# Reading a Nanobody Interface on Ribosomal Protein uL23

The surface covered here is a mostly greasy patch edged with charge. The target is uL23, a protein of the large ribosomal subunit, from the Microgenomates group of bacteria. The binder is a nanobody, a single antibody domain that makes contact through three loops, CDR1 to CDR3. All structures and binding outcomes below are computed, not measured at the bench.

Target sequence: MNIGDVIIAPVITEKSMKDAGRGRYTFKVANGANKPLIKQAIESKFKVKVLKIMVSLIKGKTERRGIKREEFVKTAWKKATVQLAKDQKIALFDVGGQEEKK

Starting nanobody: QVQLVESGGGVVQAGGSLRLSCAASGSLDDLKIVAWYRQAPGNVRRLVAAIQLAFDLKNYEDSVRGRFTISRDNAENTVSLQMNSLKPEDTAIYYCNVKLLVVRGGKEYESWGQGTQVTVSS

Predicted structure:
């Protein structure tokens, strides 16, 4: 798996935005990626130092769709939350460069 | 250091459209956030729209949402602001801005263009 294919998208929720204020950043990552590869991919992509990493597999639920109401299982996806070095911030949610109060 | 040149400003009647372009001298890579700001006479410079290049994440001021569209053109190393349904209150000097996505050790790194005038007449 190419290292450039590991990070798919940022996860943007109320929780992840609060985590970003504390130096923790959450991404959707490739299902085949393990912790060492995800850490390497984030450090390479953003040129940051990852101190801690947590990975969760988010399982799909059965859902119905279409006129016939056929059941489909959503594809599971992998979530990674990383803690960066304290002097490093990623401004994914703070467009415009405003600094938050402590 | 990236140098920025805005273009596409001018005079247009209310309801009209303009497309602003921001050309960069250096690479607009995934570690950049590109934004358009505007400053009306007697007011502070305010954010209009921004694009985070790593994931193509876009943000808009409420007053322009649905009327303005920010986009990148990789082939021309530019970021554009398509402005539709223009109103007289959109009259301002529009500035292109580039910042780094990652802030290190409190060092902020940004560049501004010189601005382009947009005038919307009644």
């Amino acid at each position: 798996m190419n290292i450039g294919d590991v990070i798919i998208a940022p996860v943007i929720t109320e929780k992840s935005m609060k985590d970003a204020g504390r130096g923790r950043y959450t991404f959707k990552v490739a299902n085949g990626a393990n912790k060492p590869l995800i850490k390497q991919a984030i450090e390479s992509k953003f040129k940051v130092k990852v101190l801690k990493i947590m990975v969760s597999l988010i399982k799909g639920k059965t859902e119905r769709r279409g006129i016939k109401r056929e059941e489909f299982v959503k594809t599971a996806w992998k979530k990674a939350t990383v803690q960066l070095a304290k002097d490093q911030k990623i401004a994914l949610f703070d467009v415009g460069g405003q600094e938050e109060k402590k | 250091q990236v140098q920025l040149v805005e273009s596409g400003g001018g005079v247009v009647q209310a309801g009209g459209s303009l497309r602003l372009s921001c050309a960069a001298s250096g690479s607009l890579d995934d570690l950049k956030i590109v934004a358009w700001y505007r400053q009306a006479p007697g007011n502070v410079r305010r954010l209009v729209a921004a694009i985070q290049l790593a994931f193509d994440l876009k943000n808009y001021e409420d007053s322009v949402r649905g009327r303005f569209t920010i986009s990148r053109d990789n082939a021309e190393n530019t970021v554009s602001l398509q402005m539709n349904s223009l109103k007289p209150e959109d009259t301002a000097i529009y500035y292109c801005n580039v910042k780094l996505l990652v802030v290190r050790g409190g060092k902020e790194y940004e560049s501004w263009g010189q601005g382009t005038q947009v005038t919307v007449s009644s």

Residues are counted straight along each chain, not by an antibody numbering scheme.

On the target, Ile8, Ala9, Pro10, Phe27 and Ile90 lie in strands, Lys45 and Phe46 in a helix, and Ile7, Lys47, Val48, Asp87, Ala91 and Leu92 in loops. In the starting nanobody, Phe55 of CDR2 touches Ile7 through Pro10, Phe27, Lys45, Phe46 and Leu92. In CDR1, Asp30 forms a salt bridge with target Lys45. In CDR3, the backbones of Leu101, Val103 and Gly105 hydrogen-bond to the backbones of target Ala91, Lys89 and Asp87.

This nanobody is the first current lead. Each candidate changes the current lead, and replaces it only if it ranks better.

## Lysine 58 to proline, leucine 101 to valine, arginine 104 to tyrosine

Lys58, in CDR2, has no steady target contact. In CDR3, Leu101 touches target Phe46, Ile90 and Leu92, while the Arg104 side chain hydrogen-bonds to the backbone of Lys47. The candidate is predicted to weaken binding, so the current lead stays. Val101 keeps its backbone bond but touches only Phe46. Tyr104 bonds to the backbones of Phe46 and Lys47 and touches Gln88. The smaller valine probably covers less of the greasy surface, though the three effects cannot be separated.

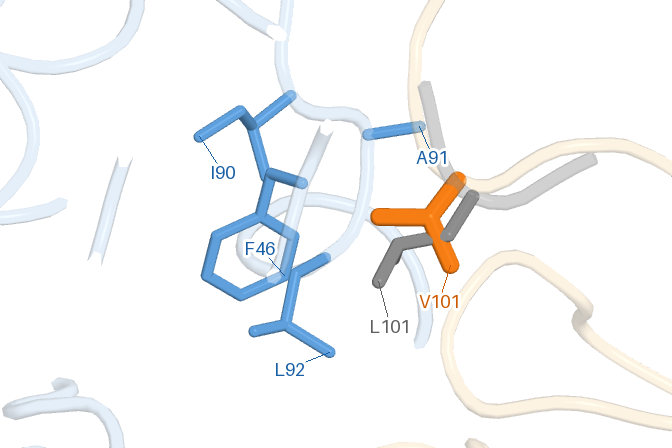
Close-up of leucine 101 to valine, old side chain gray, new one orange, and target Phe46, Ile90, Ala91 and Leu92 blue. The close-ups each come from a single predicted structure, whose polar contacts are dashed; the description keeps to bonds found in a majority of the models.

## Phenylalanine 55 to isoleucine, valine 102 to aspartate, valine 103 to tryptophan

Phe55 fills the greasy CDR2 contact described above. Val102 touches target Phe46 and Val48, and Val103 bonds to Lys89 through its backbone. The predicted effect is strongly negative, and the current lead stays. The model finds no dependable placement for the candidate, so its new contacts cannot be read. One likely problem is Asp102, which would put a charge where a greasy side chain met greasy neighbors.

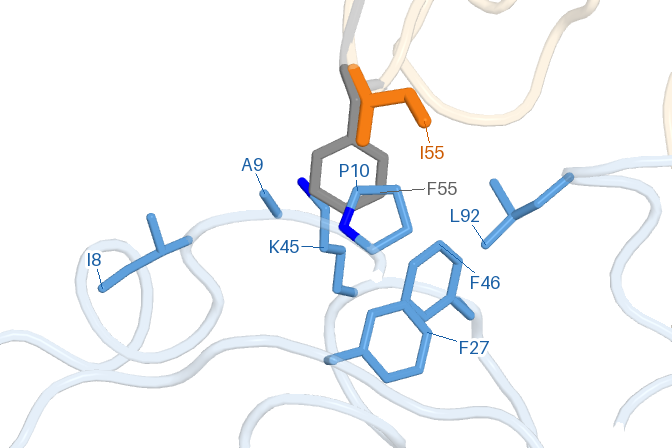
Close-up of phenylalanine 55 to isoleucine, laid onto the earlier design's pose, with target Ile8, Ala9, Pro10, Phe27, Lys45, Phe46 and Leu92.

## Glycine 105 to arginine, glutamate 110 to aspartate

Gly105 offers target Asp87 only a backbone hydrogen bond, and Glu110 has no steady contact. The candidate ranks about level with the current lead in the predictions, and is not carried forward. Arg105 keeps the backbone bond and also touches Asp87. Elsewhere, Leu47 gains contact with Gly96 while Leu31 loses Lys47. Arginine's positive charge is plausibly tolerated beside the negative Asp87, but no overall benefit appears.

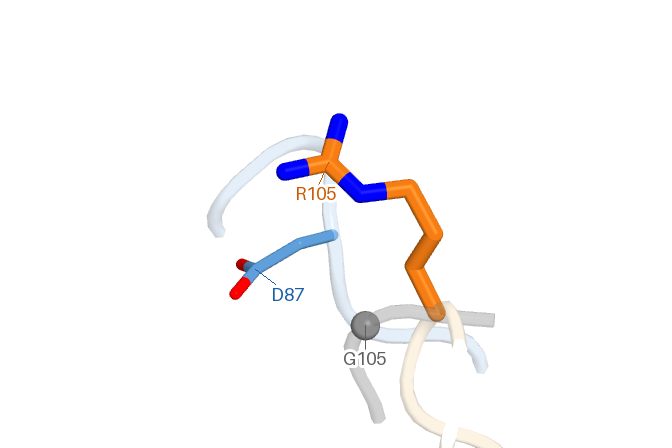
Close-up of glycine 105 to arginine beside target Asp87.

## Phenylalanine 55 to leucine, leucine 101 to serine, glycine 105 to aspartate

This candidate alters the broad Phe55 contact, the Leu101 contact with target Phe46, Ile90 and Leu92, and the glycine whose backbone bonds to Asp87. It is predicted to destabilize the complex severely, and the current lead stays. No trustworthy interface emerges to compare. Asp105 would bring a negative charge near the negative Asp87, a likely penalty, but the other two substitutions may matter as much.

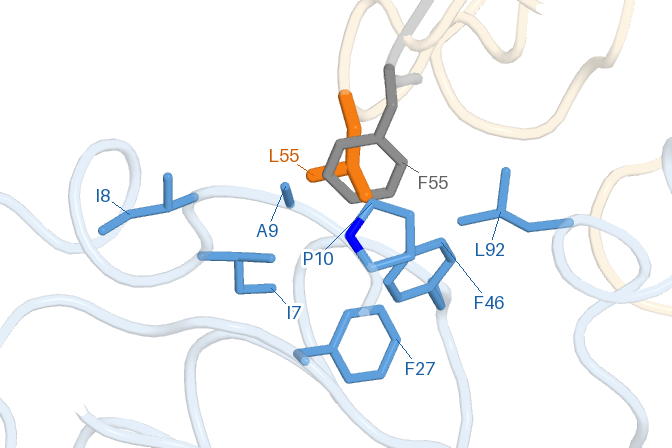
Close-up of phenylalanine 55 to leucine, with target Ile7, Ile8, Ala9, Pro10, Phe27, Phe46 and Leu92.

## Leucine 101 to alanine, valine 103 to isoleucine

Leu101 combines greasy contact with a backbone bond to target Ala91; Val103 contributes its backbone bond to Lys89. The candidate ranks worse by prediction, leaving the current lead in place. Both backbone bonds survive, but Ala101 no longer touches Phe46, Ile90 or Leu92. Alanine is probably too small to replace leucine's greasy contact.

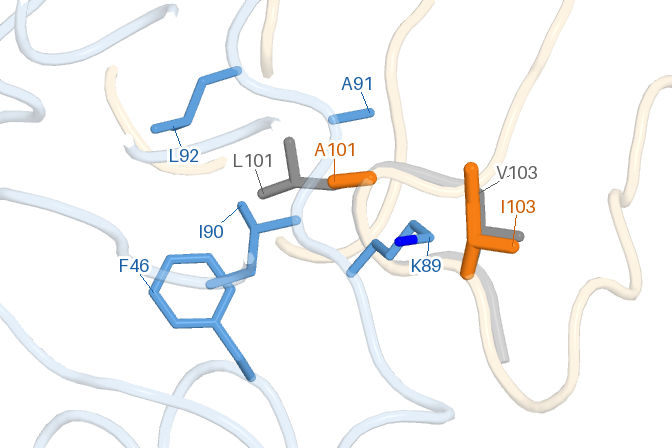
Close-up of leucine 101 to alanine and valine 103 to isoleucine, with target Phe46, Lys89, Ile90, Ala91 and Leu92.

## Leucine 31 to valine, leucine 101 to phenylalanine, glycine 105 to leucine

Leu31, in CDR1, touches target Phe46 and Lys47. Leu101 reaches Phe46, Ile90 and Leu92, and Gly105 bonds to Asp87 through its backbone. The predicted loss of binding is large, and the current lead stays. The candidate has no reliable modelled pose. Phe101 stays greasy but is bulkier than leucine, so a poor fit is possible; the data cannot assign the blame.

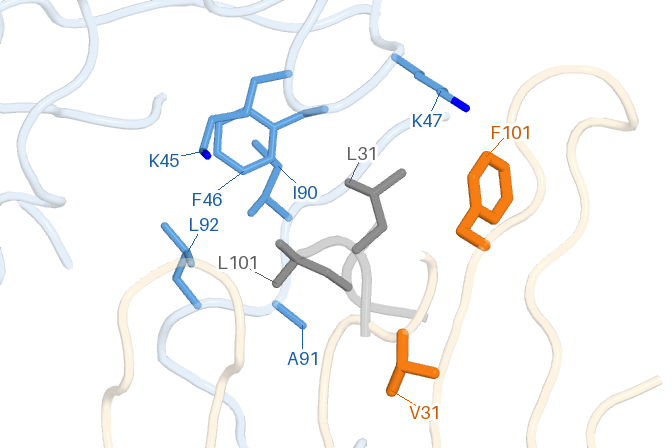
Close-up of leucine 101 to phenylalanine and leucine 31 to valine, laid onto the earlier design's pose, with target Lys45, Phe46, Lys47, Ile90, Ala91 and Leu92.

## Phenylalanine 55 to tyrosine, lysine 99 to leucine, leucine 101 to alanine

Phe55 and Leu101 both make greasy contacts here, while Lys99, in CDR3, has no steady partner. The candidate ranks far worse in the computed comparison, so the current lead is kept. Its interface cannot be placed with confidence. Tyrosine keeps an aromatic ring but adds a polar hydroxyl, which may suit this greasy site poorly. The shrunken residue 101 could also contribute.

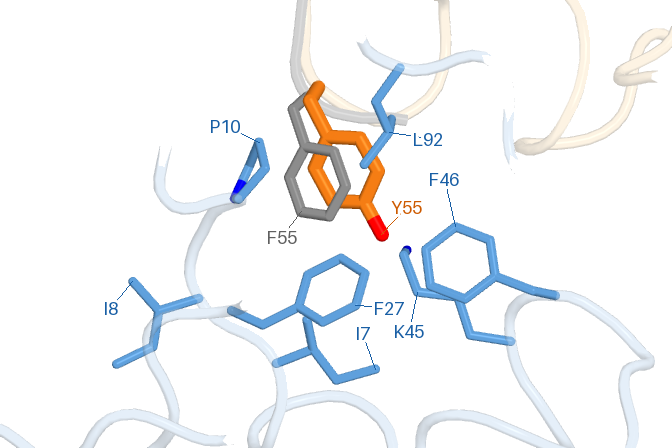
Close-up of phenylalanine 55 to tyrosine, laid onto the earlier design's pose, with target Ile7, Ile8, Pro10, Phe27, Lys45, Phe46 and Leu92.

## Phenylalanine 55 to arginine, leucine 101 to isoleucine

The same two contact residues change again: Phe55 against its greasy surroundings and Lys45, and Leu101 against target Phe46, Ile90 and Leu92. Binding is predicted to weaken sharply, and the current lead remains. The new contacts are too uncertain to describe. Arg55 would bring positive charge into a greasy site that also contains the positive Lys45, a likely mismatch.

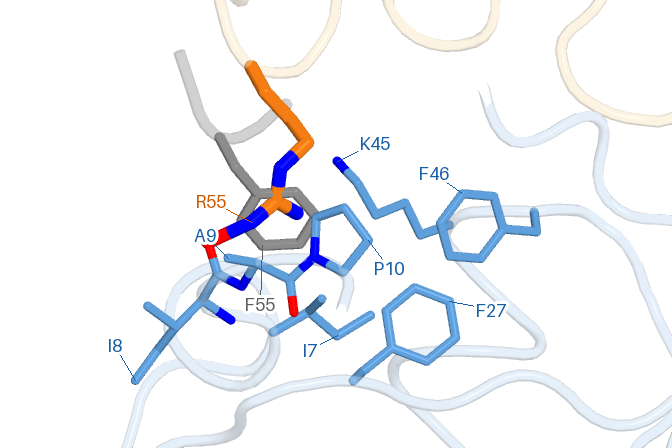
Close-up of phenylalanine 55 to arginine, with target Ile7, Ile8, Ala9, Pro10, Phe27, Lys45 and Phe46.

## Asparagine 59 to leucine, leucine 101 to phenylalanine

Asn59, in CDR2, has no steady target contact at this stage; Leu101 has its familiar greasy contacts and backbone bond. The predicted effect is strongly negative, and the current lead stays. With no settled pose, the contacts give no direct explanation. Phenylalanine's extra bulk at position 101 remains a possible cause, but Leu59 changes at the same time.

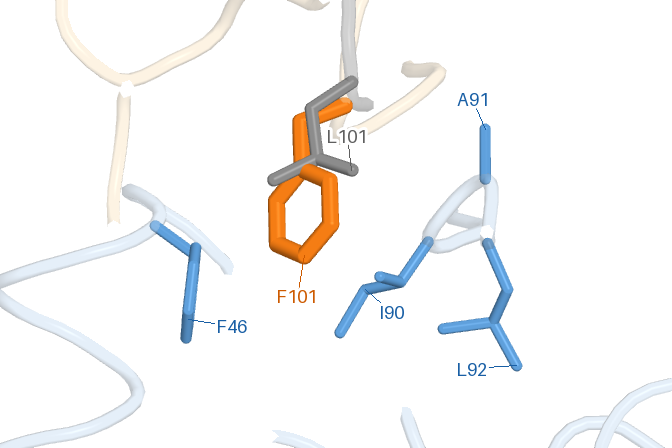
Close-up of leucine 101 to phenylalanine, with target Phe46, Ile90, Ala91 and Leu92.

## Lysine 58 to threonine, valine 103 to isoleucine

Lys58 has no steady contact, and Val103 meets target Lys89 through a backbone hydrogen bond. This candidate is predicted to strengthen binding and becomes the current lead, carrying both substitutions forward. Thr58 still has no steady contact, and Ile103 keeps the same backbone bond. The listed contacts therefore do not explain the gain, nor show which substitution provides it.

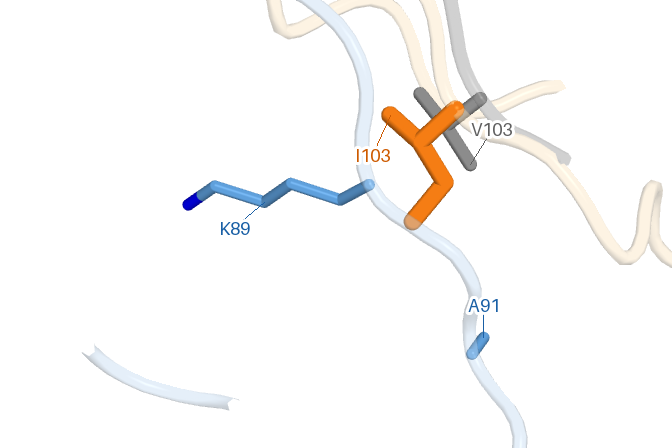
Close-up of valine 103 to isoleucine, with target Lys89 and Ala91.

## Isoleucine 33 to asparagine, glutamate 108 to arginine

Ile33, in CDR1, touches target Val95, while Glu108, in CDR3, has no steady contact. The predicted effect is positive: the candidate becomes the current lead, with both substitutions retained. Arg108 forms a salt bridge with target Asp94, and Asn33 lightly meets Ala91 and Asp94. The Gln52 side chain gains a hydrogen bond to the backbone of Leu92, while Leu57 loses Pro10. Replacing a negative side chain with a positive one near Asp94 is a plausible source of the gain, though Asn33 arrives with it.

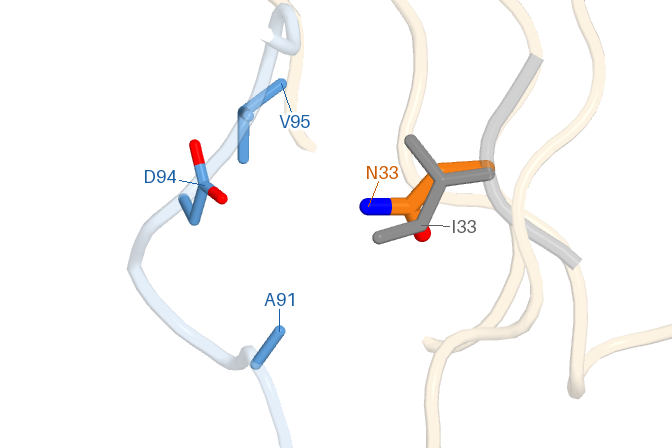
Close-up of isoleucine 33 to asparagine, with target Ala91, Asp94 and Val95.

## Isoleucine 51 to serine, alanine 54 to lysine, isoleucine 103 to leucine

In CDR2, Ile51 grazes target Val95 and Ala54 lightly meets Lys45 and Phe46. Ile103 holds Lys89 by its backbone. The candidate is predicted to destabilize the complex greatly, so the current lead stays. No clear binding pose is available. Lys54 would place a positive charge near the positive Lys45, a likely cost, although the other substitutions are not excluded.

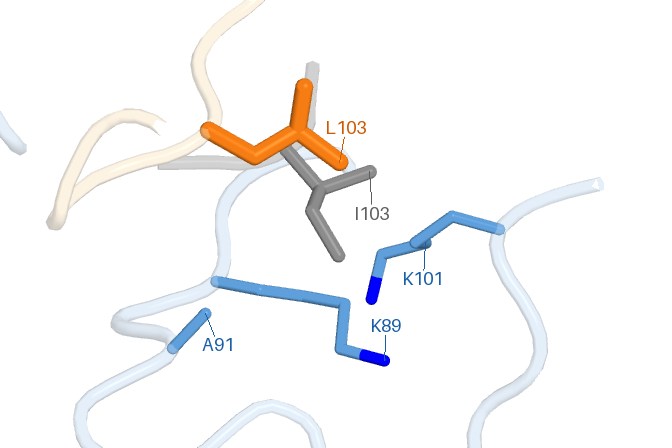
Close-up of isoleucine 103 to leucine, with target Lys89, Ala91 and Lys101.

## Arginine 104 to isoleucine, glutamate 110 to asparagine

The Arg104 side chain hydrogen-bonds to the backbone of target Lys47; Glu110 has no steady contact. This candidate ranks worse in the predictions, and the current lead stays. Ile104 gives up that bond and touches Gln88 instead, Asn110 remains without a steady contact, and Phe55 loses Leu92. These changes do not settle which substitution is responsible.

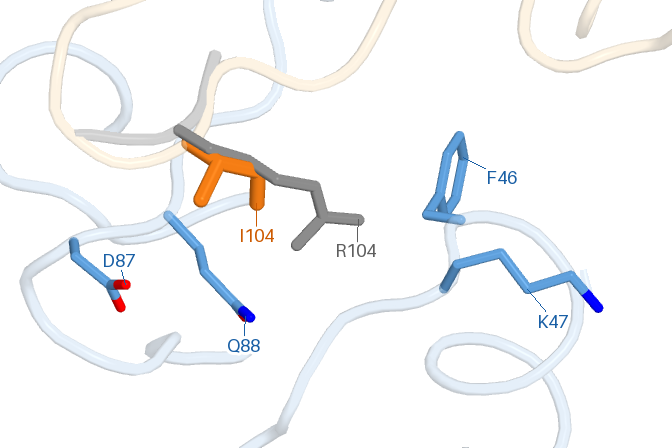
Close-up of arginine 104 to isoleucine, paired with glutamate 110 to asparagine, with target Phe46, Lys47, Asp87 and Gln88.

## Aspartate 56 to glycine, leucine 100 to glycine, arginine 104 to isoleucine

Asp56, in CDR2, and Leu100, in CDR3, have no steady contacts, while Arg104 again bonds to the Lys47 backbone. The candidate is predicted to strengthen binding and becomes the current lead, with all three substitutions carried forward. Ile104 again trades the hydrogen bond for contact with Gln88, and neither new glycine gains a steady contact. Since the same change at 104 ranked worse in other company, its partners seem to matter, but the contacts do not show how.

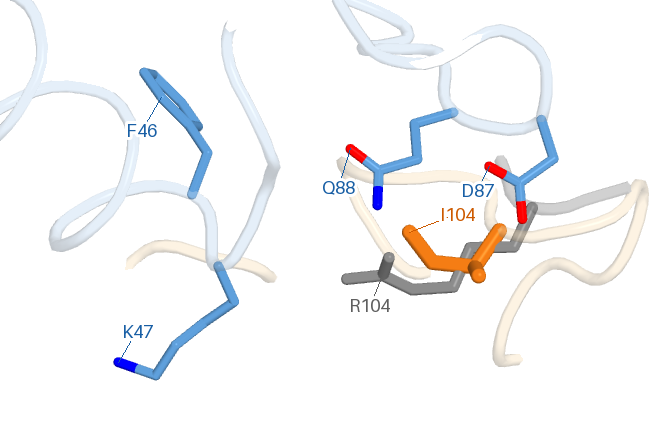
Close-up of arginine 104 to isoleucine, paired with two glycine substitutions, with target Phe46, Lys47, Asp87 and Gln88.

## Glutamine 52 to arginine, leucine 57 to glutamine, leucine 101 to valine

In the current lead, the Gln52 side chain bonds to the Leu92 backbone and touches Val95. Leu57 also touches Val95, and Leu101 touches Phe46, Ile90 and Ala91. The predicted effect is strongly negative, and the current lead stays. Arg52 keeps its bond but now touches Leu92; Gln57 only skims Pro10 and Ile12; Val101 keeps its backbone bond and touches Phe46 and Leu92. Ala50 and Asn59 lose contacts with Val95, and Phe55 loses Phe27. Thinner contact around Val95 may explain part of the drop.

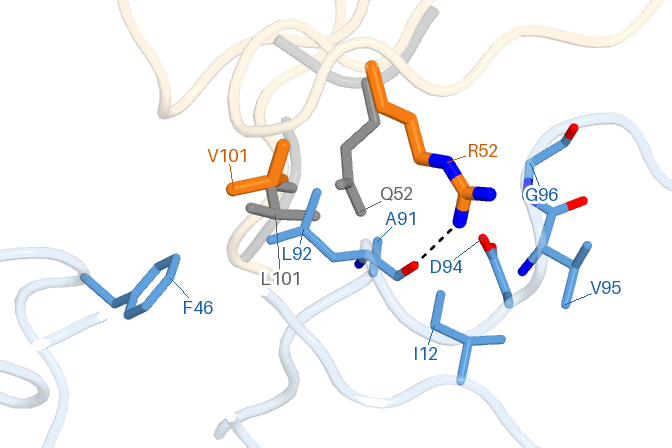
Close-up of leucine 101 to valine and glutamine 52 to arginine, with target Ile12, Phe46, Ala91, Leu92, Asp94, Val95 and Gly96.

## Asparagine 33 to glycine, alanine 50 to leucine, phenylalanine 55 to leucine

Asn33 lightly meets target Ala91, Asp94 and Val95, and Ala50 touches Val95. Phe55 reaches Ile7, Ala9, Pro10, Phe27, Lys45, Phe46 and Leu92. The candidate ranks far worse by prediction, and the current lead is unchanged. The model cannot place it reliably. Leu55 is greasy but lacks an aromatic ring, which may matter; the accompanying changes prevent a firm assignment.

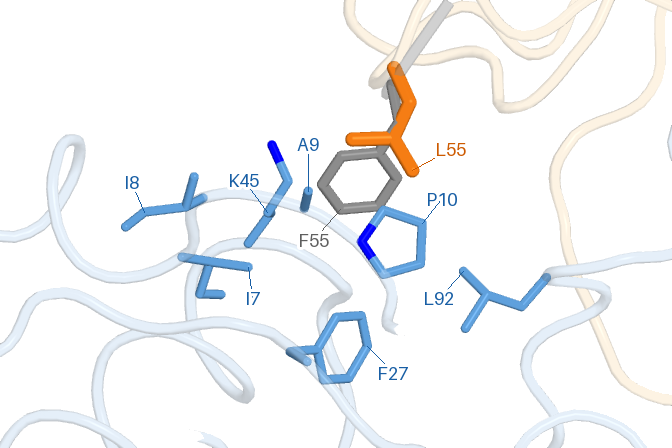
Close-up of phenylalanine 55 to leucine, laid onto the earlier design's pose, with target Ile7, Ile8, Ala9, Pro10, Phe27, Lys45 and Leu92.

## Leucine 57 to isoleucine, glycine 106 to serine

Leu57 touches target Val95, and Gly106, in CDR3, lightly meets Asp87. The candidate is predicted to weaken binding, so the current lead stays. Ile57 makes only slight contact with Pro10 and Val95, and Ser106 has no steady contact. Isoleucine is as greasy as leucine but differently shaped, so a poorer fit is one possible reason.

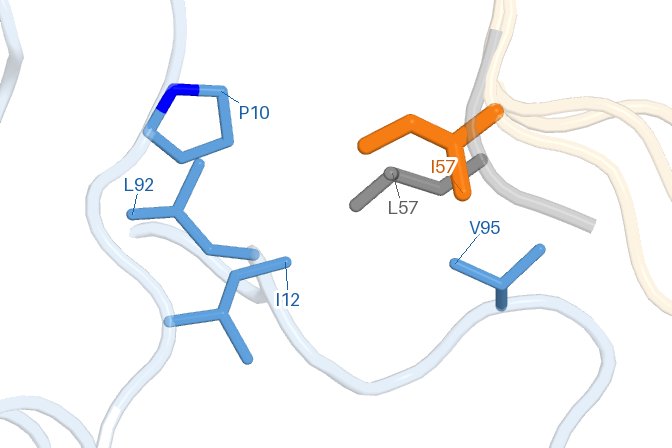
Close-up of leucine 57 to isoleucine, with target Pro10, Ile12, Leu92 and Val95.

## Phenylalanine 55 to serine, isoleucine 103 to alanine

Phe55 supplies the broad CDR2 contact, and Ile103 the backbone bond to target Lys89. The complex is predicted to be strongly destabilized, and the current lead stays. No dependable new contacts can be listed. Serine is small and polar, so it probably cannot replace the greasy surface of phenylalanine, though Ala103 may add to the loss.

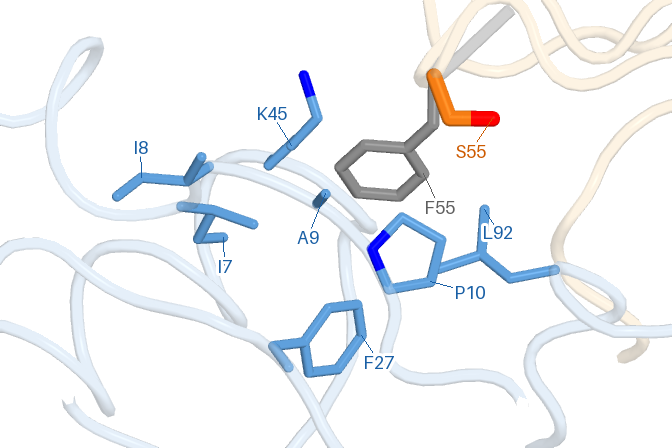
Close-up of phenylalanine 55 to serine, with target Ile7, Ile8, Ala9, Pro10, Phe27, Lys45 and Leu92.

## The final lead

The overall best is the lead that combines threonine 58, isoleucine 103, asparagine 33, arginine 108, glycine 56, glycine 100 and isoleucine 104. It is predicted to bind far better than the starting nanobody.

Final nanobody: QVQLVESGGGVVQAGGSLRLSCAASGSLDDLKNVAWYRQAPGNVRRLVAAIQLAFGLTNYEDSVRGRFTISRDNAENTVSLQMNSLKPEDTAIYYCNVKGLVIIGGKRYESWGQGTQVTVSS

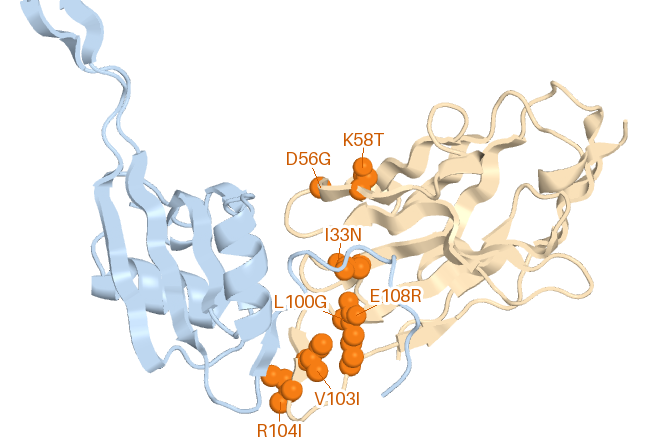
The whole final complex, target pale blue and binder pale orange, with side chains that differ from the start as orange spheres.

## What this target wants from a binder

The predictions favor a large, purely greasy aromatic side chain at binder position 55, facing target Ile7, Ala9, Pro10, Phe27, Phe46 and Leu92. Isoleucine, leucine, tyrosine, arginine and serine all appear in far worse candidates. Each had companions, so the size of Phe55's own contribution remains unknown.

Position 101 favors leucine, against target Phe46, Ile90 and Ala91. Smaller, bulkier, polar and beta-branched replacements all appear in candidates that rank worse, again never alone. Leu57, near Val95, also looks worth keeping, and a greasy Val102 suits Phe46 and Val48.

The CDR3 backbone bonds from 101, 103 and 105 to Ala91, Lys89 and Asp87 persist in the final lead. Isoleucine is the favored choice at 103, with its separate effect unproven. Glycine serves at 105; arginine there is roughly neutral, while aspartate and leucine appear only in far worse combinations.

At the charged rim, opposite charges are the sensible choice: Asp30 with target Lys45, Arg108 with Asp94, and Lys99 with Glu100 in the final model. Avoid a positive charge near Lys45 or a negative one near Asp87. Position 104 stays open, because isoleucine appears in both better and worse candidates. The broader lesson is to protect the greasy core, keep the backbone bonds, and match charge at the edges, testing substitutions singly where the cause is unclear.